Fitting a nanobody to a Gilliamella antiterminator Q protein

A positively charged lysine projects from a helix of the target, an antiterminator Q family protein from Gilliamella, in a site it shares with glutamates and hydrophobic side chains.

Target sequence: MIETKVLLKMWSNSIIASGLPNASRPTIYNAPIANRQYLLDEEVERIERAMTDLFNDSPERHSLVKSAYIHKKSCSSIAKIVNCRTDKITLMLSEAEFFIRGRVIDYFKNR

Starting nanobody: QVQLQESGGGLVQPGGSLRLSCAASGLIFSYNPMGWFRQAPGKEREFVAMIGSSGVYTDYADSVKGRFTISRDNGKNTVYLQMDSLKPEDTAVYYCAAETDPLYRGNYRQRRFSWGQGTQVTVSS

Co-folded model of the target and the binder:
């Protein structure tokens, strides 16, 4: 399986692209995931299921994944906004990424 | 500030159909899952349906599966609820919901929804 950070970046690319006009949206080819910048619809669905599970387990960590990957905020920027140490945010984000990996590894490991 | 405006409610006979719309502003719409909840008189607000940011992932309450369809148009900042085969027990105020900014006022410890004012759906003979 590719690294979870790379997978979540591809997921964020796909979410952001979904807000573009159809003519501006990238064409997504069904190629090995390592050769793509965007996820296929079924891959997006698997990540969104894992995100729903993350929310039910830890709303805090869910918020951090959205802030870091969708809103492109650094851990230090997030820490300032929530008045928290940066190393705590880094650890919590790593925990969230590990959680998501566990939910999707069976789907993505051979892709 | 996030603002959600529902429309499309009304009075309909059992077995009829309605399509609810919710126009959203004050947020980057495509970044946020959207949902519909409902509240009948004397009852707590209950989940009806949700749709993921891209429109691919959906989930429904068991009581509406197969009858209701949630959808979204990210180009129009609008989420829809198509309600078919309506029953008297579907009578309620229907609320559109959007996730609040995950870091709103520094509060990342609790996921909160922004809510619309609601639209009344009445199913009666």

All structures and effects here come from computation, with nothing measured by experiment. Numbering is sequential along each chain, without an antibody scheme. Each mutant is built on the running best and compared with it, and only improvements are carried forward.

Q: What does serine in place of Gly52 do in the nanobody's CDR2 loop?

A: Predicted affinity falls sharply. Gly52 only grazes target Glu48, and the mutant finds no reliable placement. This version of the loop may lack room for a side chain.

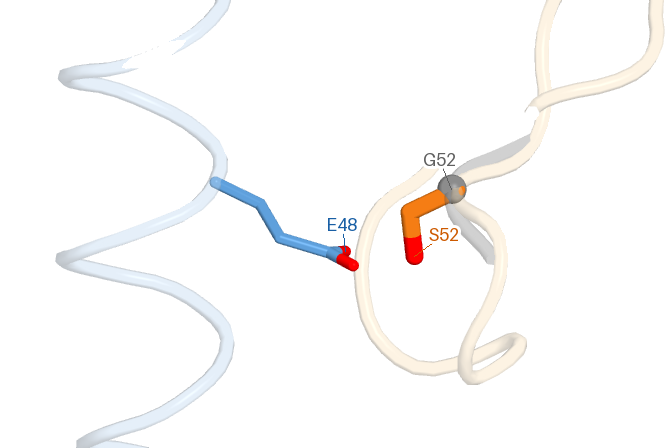
Serine (orange) in place of Gly52 (gray), overlaid on the earlier pose, with target Glu48 (blue). Throughout, dashed lines are the polar contacts of just the one model drawn; the text counts only contacts that most of the models share.

Q: What about proline in place of Ser53 in CDR2, with serine in place of Arg109 in CDR3?

A: Predicted binding is about the same. Proline rests against target Ile15 and Glu48 but loses the backbone hydrogen bond to Glu48, and the salt bridge from Arg109 to target Glu60 disappears. New packing, including binder Val56 against target Val44, may compensate.

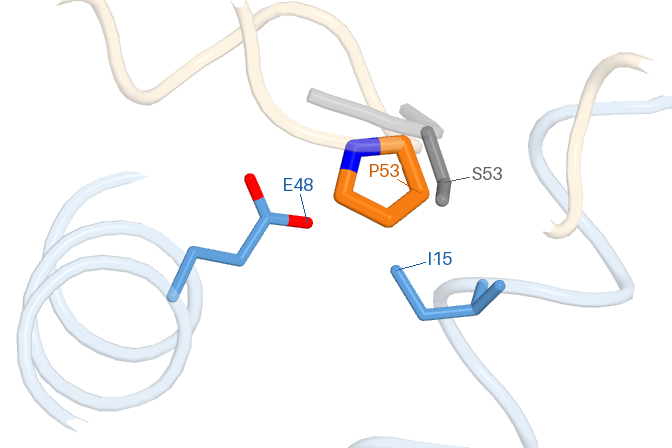
Proline in place of Ser53, with target Ile15 and Glu48.

Q: How does aspartate in place of Pro33 in CDR1 fare with glutamine in place of Arg109?

A: The mutant is far less likely to bind, by the model, and has no dependable pose. Pro33 lies near target Lys66, and glutamine cannot keep arginine's salt bridge to target Glu60. Since losing Arg109 was tolerated before, suspicion falls on the aspartate, though it is not tested alone.

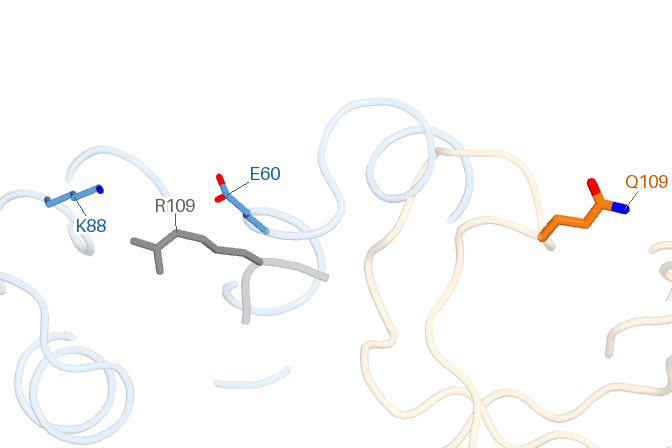
Glutamine in place of Arg109, overlaid on the earlier pose, with target Glu60 and Lys88.

Q: What follows from histidine in place of Asn32, leucine in place of Val56, aspartate in place of Glu99 and tyrosine in place of Arg112, spanning all three loops?

A: This is a better predicted binder and becomes the running best. Leu56 adds target Val44 to valine's contacts with Asp41 and Glu45. Asp99 keeps the salt bridge to target Lys66 and adds a backbone hydrogen bond, while His32 loses asparagine's bond to that lysine. Neither residue at 112 makes a lasting contact, and no single swap can take the credit.

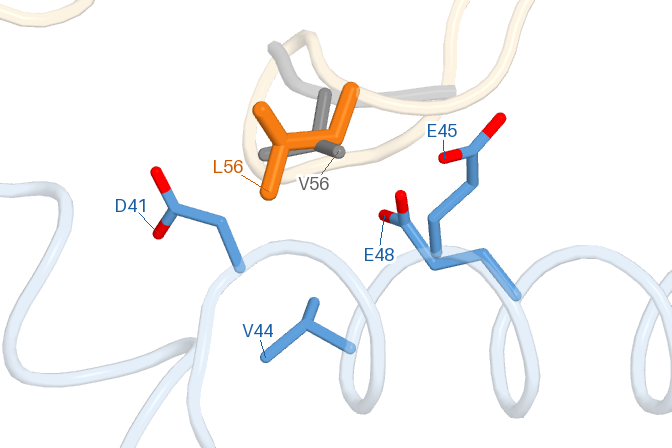
Leucine in place of Val56, with target Asp41, Val44, Glu45 and Glu48.

Q: How does CDR2 respond to glutamate in place of Ser54 and phenylalanine in place of Leu56?

A: The pair is predicted to destabilize the complex severely, leaving no trustworthy pose. Ser54 hydrogen-bonds to target Glu48, which a glutamate might repel. Phenylalanine may also be too bulky where leucine meets target Asp41, Val44 and Glu45.

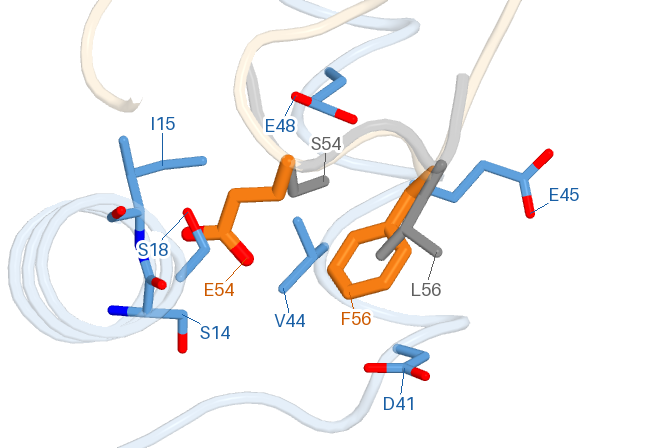
Glutamate and phenylalanine in place of Ser54 and Leu56, overlaid on the earlier pose, with target Asp41, Val44, Glu45 and Glu48.

Q: What happens with isoleucine in place of Pro33?

A: Predicted affinity rises, and the swap is kept. Proline has no stable contact here, whereas isoleucine brushes target Thr52, Phe55 and His62. The benefit may be indirect: binder Asp99, Asp101 and Tyr108 gain contacts with target Phe55, His71 and Val82 respectively, although binder Arg111 lets go of Thr52 and Phe55.

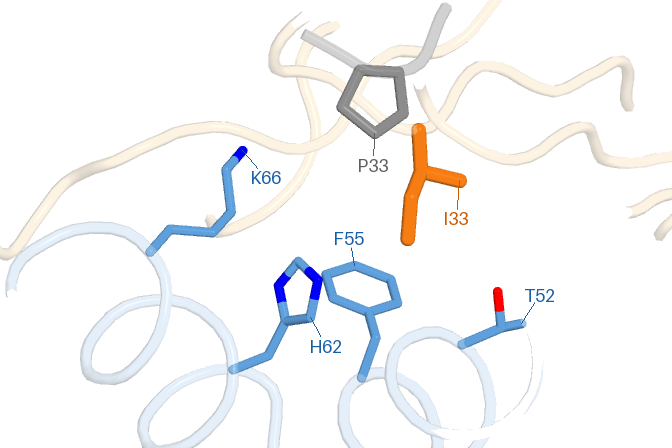
Isoleucine in place of Pro33, with target Thr52, Phe55, His62 and Lys66.

Q: And valine in place of Pro102 in CDR3?

A: Predicted affinity hardly moves. Proline skims target Ser63 and Ile81, while valine settles against Pro59 and Glu60. Losses elsewhere, including the hydrogen bond from binder Asp101 to target His71, may cancel that gain.

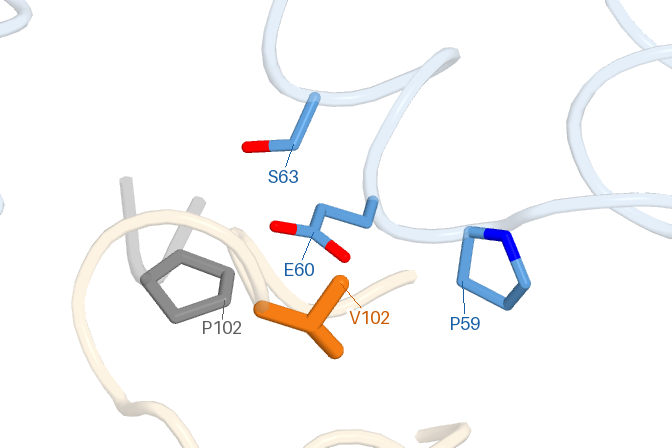
Valine in place of Pro102, with the old binder overlaid on the new pose near target Pro59, Glu60 and Ser63.

Q: What comes of valine in place of Ser53 and leucine in place of Tyr112?

A: The mutant is a much poorer predicted binder. Valine touches target Ile15 but gives up serine's hydrogen bond to Glu48. Leucine keeps tyrosine's contact with target Pro59 but not Glu60, and binder Asp101 loses its bond to target His71. Either swap could be responsible.

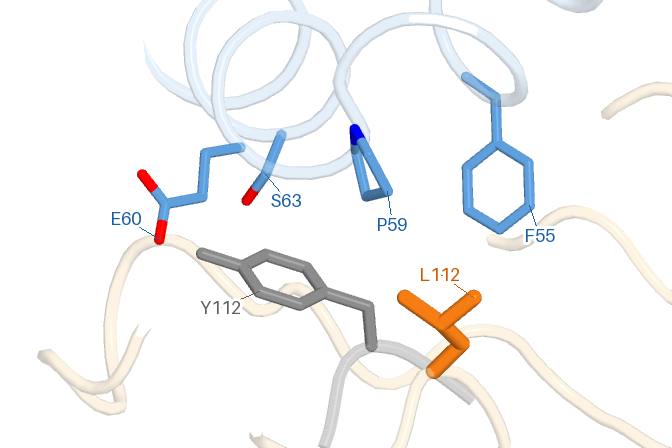
Leucine in place of Tyr112, with target Phe55, Pro59, Glu60 and Ser63.

Q: What is the effect of aspartate in place of Tyr104 in CDR3?

A: The nanobody is predicted to bind worse. Tyrosine lies against target His71 and Lys73, while aspartate holds no lasting contact, probably because it lacks the ring's reach and surface. Binder Tyr57 also loses touch with target Glu45.

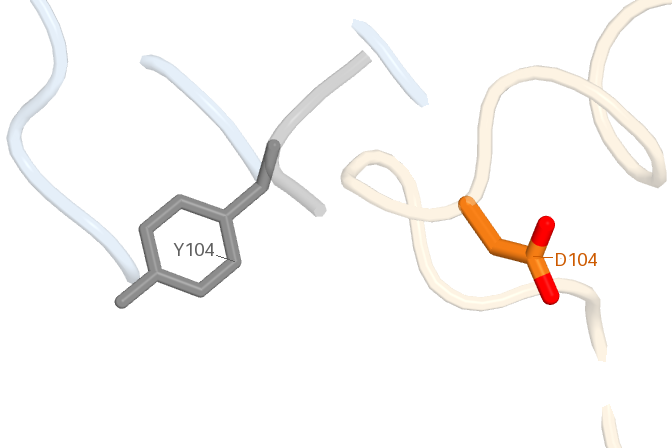
Aspartate in place of Tyr104, with the old binder overlaid on the new pose and no target residue close enough to draw.

Q: How about methionine in place of both Tyr57 in CDR2 and Leu103 in CDR3?

A: The mutant is about as likely to bind, by the model. Met103 extends leucine's packing from target Ser63 and Leu64 to Glu60, Ile78 and Val82, and adds backbone hydrogen bonds. Met57 loses target Glu45 and a backbone bond to Glu48, so the changes may offset each other.

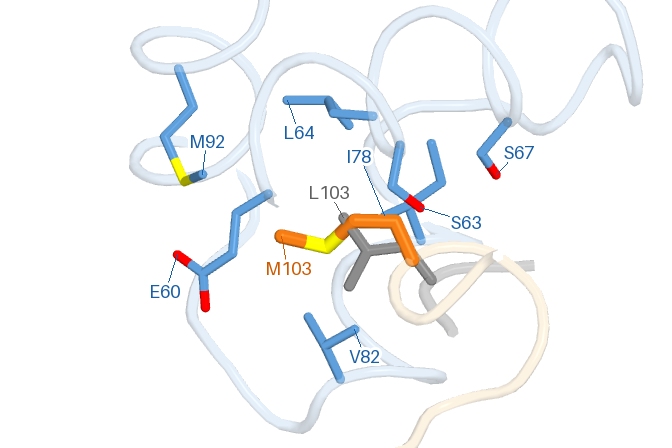
Methionine in place of Leu103, with target Glu60, Ser63, Leu64, Ser67, Ile78 and Val82.

Q: What does proline in place of Ser53 do on its own?

A: It is predicted to stabilize the complex and joins the running best. Packing replaces the hydrogen bond to target Glu48, and binder Leu103 reaches target Ile78. Proline's ring may brace the loop as valine cannot. Its earlier neutral showing came with another swap and a different background.

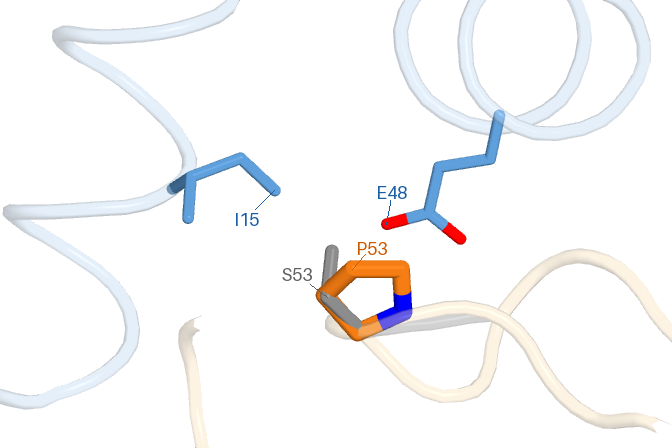
Proline in place of Ser53, with target Ile15 and Glu48.

Q: Where do asparagine in place of Ser30 in CDR1 and isoleucine in place of Leu56 lead?

A: Predicted binding stays level. Where serine makes only glancing contact, asparagine hydrogen-bonds to the backbone of target Ile15 and Ile16, but binder His32 loses a bond it has by now formed with target Lys66. Isoleucine covers the same patch as leucine.

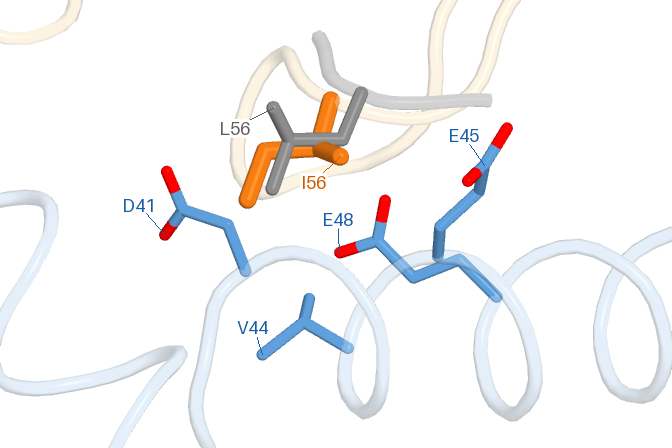
Isoleucine in place of Leu56, with target Asp41, Val44, Glu45 and Glu48.

Q: What about glutamine in place of Tyr112 in CDR3?

A: The mutant is a comparable predicted binder. Tyrosine now only grazes target Phe55, whereas glutamine lies against Phe55 and Pro59. Perhaps balancing this, binder His32 and Asp101 lose their links to target Lys66.

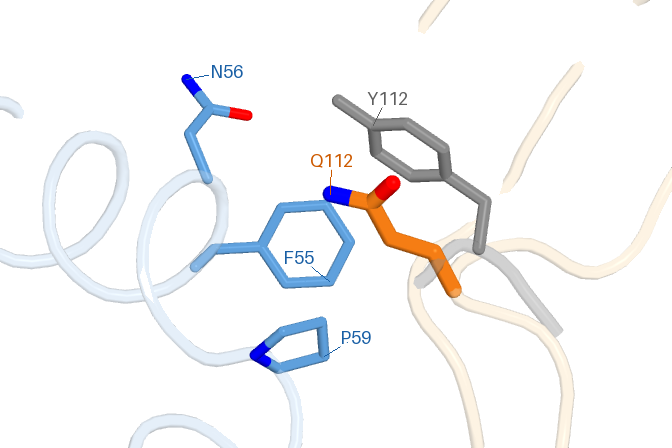
Glutamine in place of Tyr112, with target Phe55, Asn56 and Pro59.

Q: What results from aspartate in place of Tyr57, lysine in place of Pro102, and glutamine in place of both Leu103 and Tyr104?

A: Predicted affinity falls steeply, and no convincing complex emerges. Tyr57 covers target Glu45, Glu48, Arg49 and Thr52, while the CDR3 trio covers a surface including target Ser63, Leu64, His71, Ile78 and Val82. Polar replacements probably suit these packing roles badly, though their effects cannot be separated.

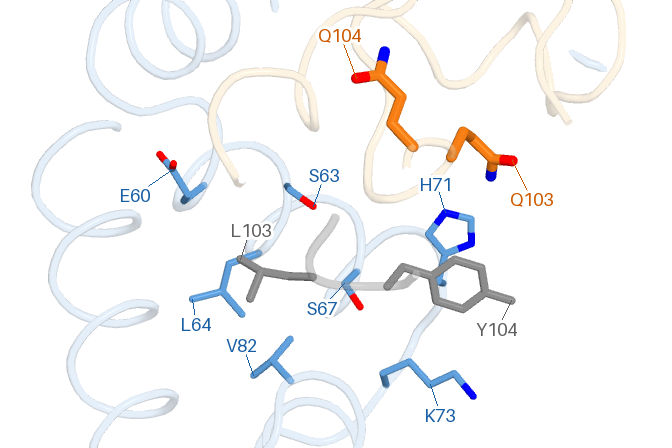
Glutamine in place of Leu103 and Tyr104, overlaid on the earlier pose, with target Ser63, Leu64, His71, Lys73 and Val82.

Q: How do methionine in place of Leu56 and phenylalanine in place of Arg111 in CDR3 fare?

A: The predicted stability of the complex changes little. Methionine keeps leucine's partners, and neither residue at 111 engages the target consistently. Elsewhere, gains and losses seem to even out: binder Tyr104 picks up target Ser67 and Ile81, while binder Leu103 leaves target Ile78.

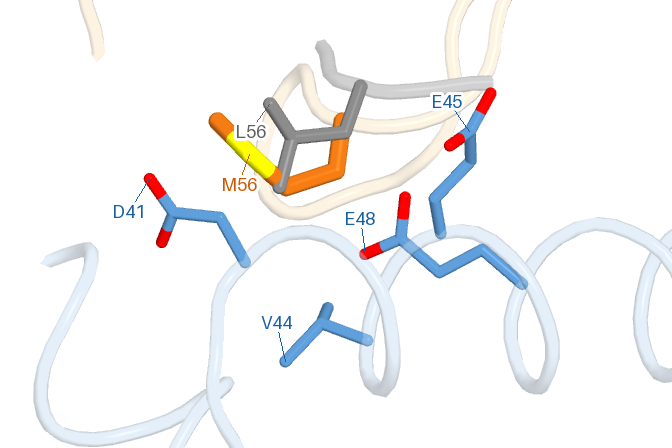
Methionine in place of Leu56, with target Asp41, Val44, Glu45 and Glu48.

Q: What happens with serine in place of Gly52 and lysine in place of Gln110?

A: The mutant is predicted to bind better and becomes the running best. Serine turns glycine's faint touch on target Glu48 into packing and a hydrogen bond, while lysine in CDR3 just reaches target Glu60, where glutamine had no stable contact. Serine alone was very damaging in the starting design, so the intervening swaps or the accompanying lysine may change how it fits.

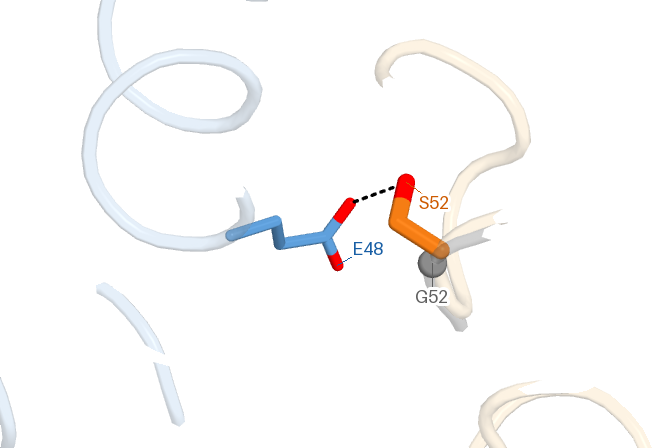
Serine in place of Gly52, with target Glu48.

This last mutant is the overall best, a far better predicted binder than the start, with a confidently modelled interface. It carries His32, Ile33, Ser52, Pro53, Leu56, Asp99, Lys110 and Tyr112.

Final sequence: QVQLQESGGGLVQPGGSLRLSCAASGLIFSYHIMGWFRQAPGKEREFVAMISPSGLYTDYADSVKGRFTISRDNGKNTVYLQMDSLKPEDTAVYYCAADTDPLYRGNYRKRYFSWGQGTQVTVSS

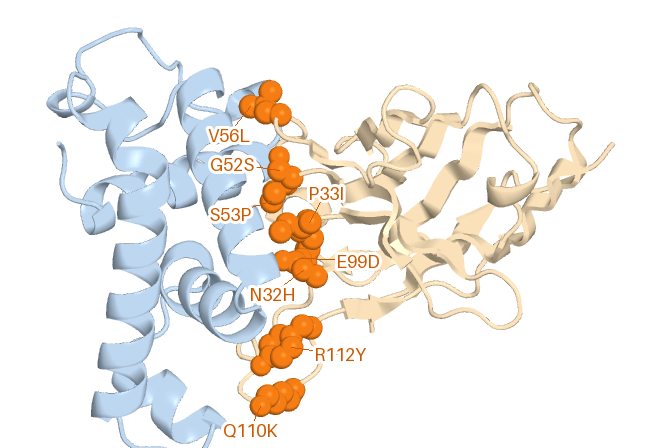
The final complex, with the target pale blue, the binder pale orange and side chains that differ from the start as orange spheres.

The predictions favor small, uncharged residues around target Glu48: hydrogen-bonding serines at binder positions 52 and 54 with proline between them, although Ser52 depends on its context. Target Lys66 is met by the acidic Asp99 and Asp101 of CDR3.

Around these polar contacts, the models favor hydrophobic and aromatic packing. Binder Ile33 meets target Phe55, Tyr31 covers target Ile15, Ile16 and Ile70, and Leu103 meets target Leu64. Tyrosines at 57, 104 and 108 lie against target Arg49, His71 and Val82 respectively. Position 56, beside target Val44, accepts leucine, isoleucine or methionine.

The predictions argue against aspartate at 104 and against making several packing residues polar at once. Less certainly, since these swaps come only in pairs, they also disfavor acids at 33 or 54, phenylalanine at 56, and valine at 53 combined with leucine at 112.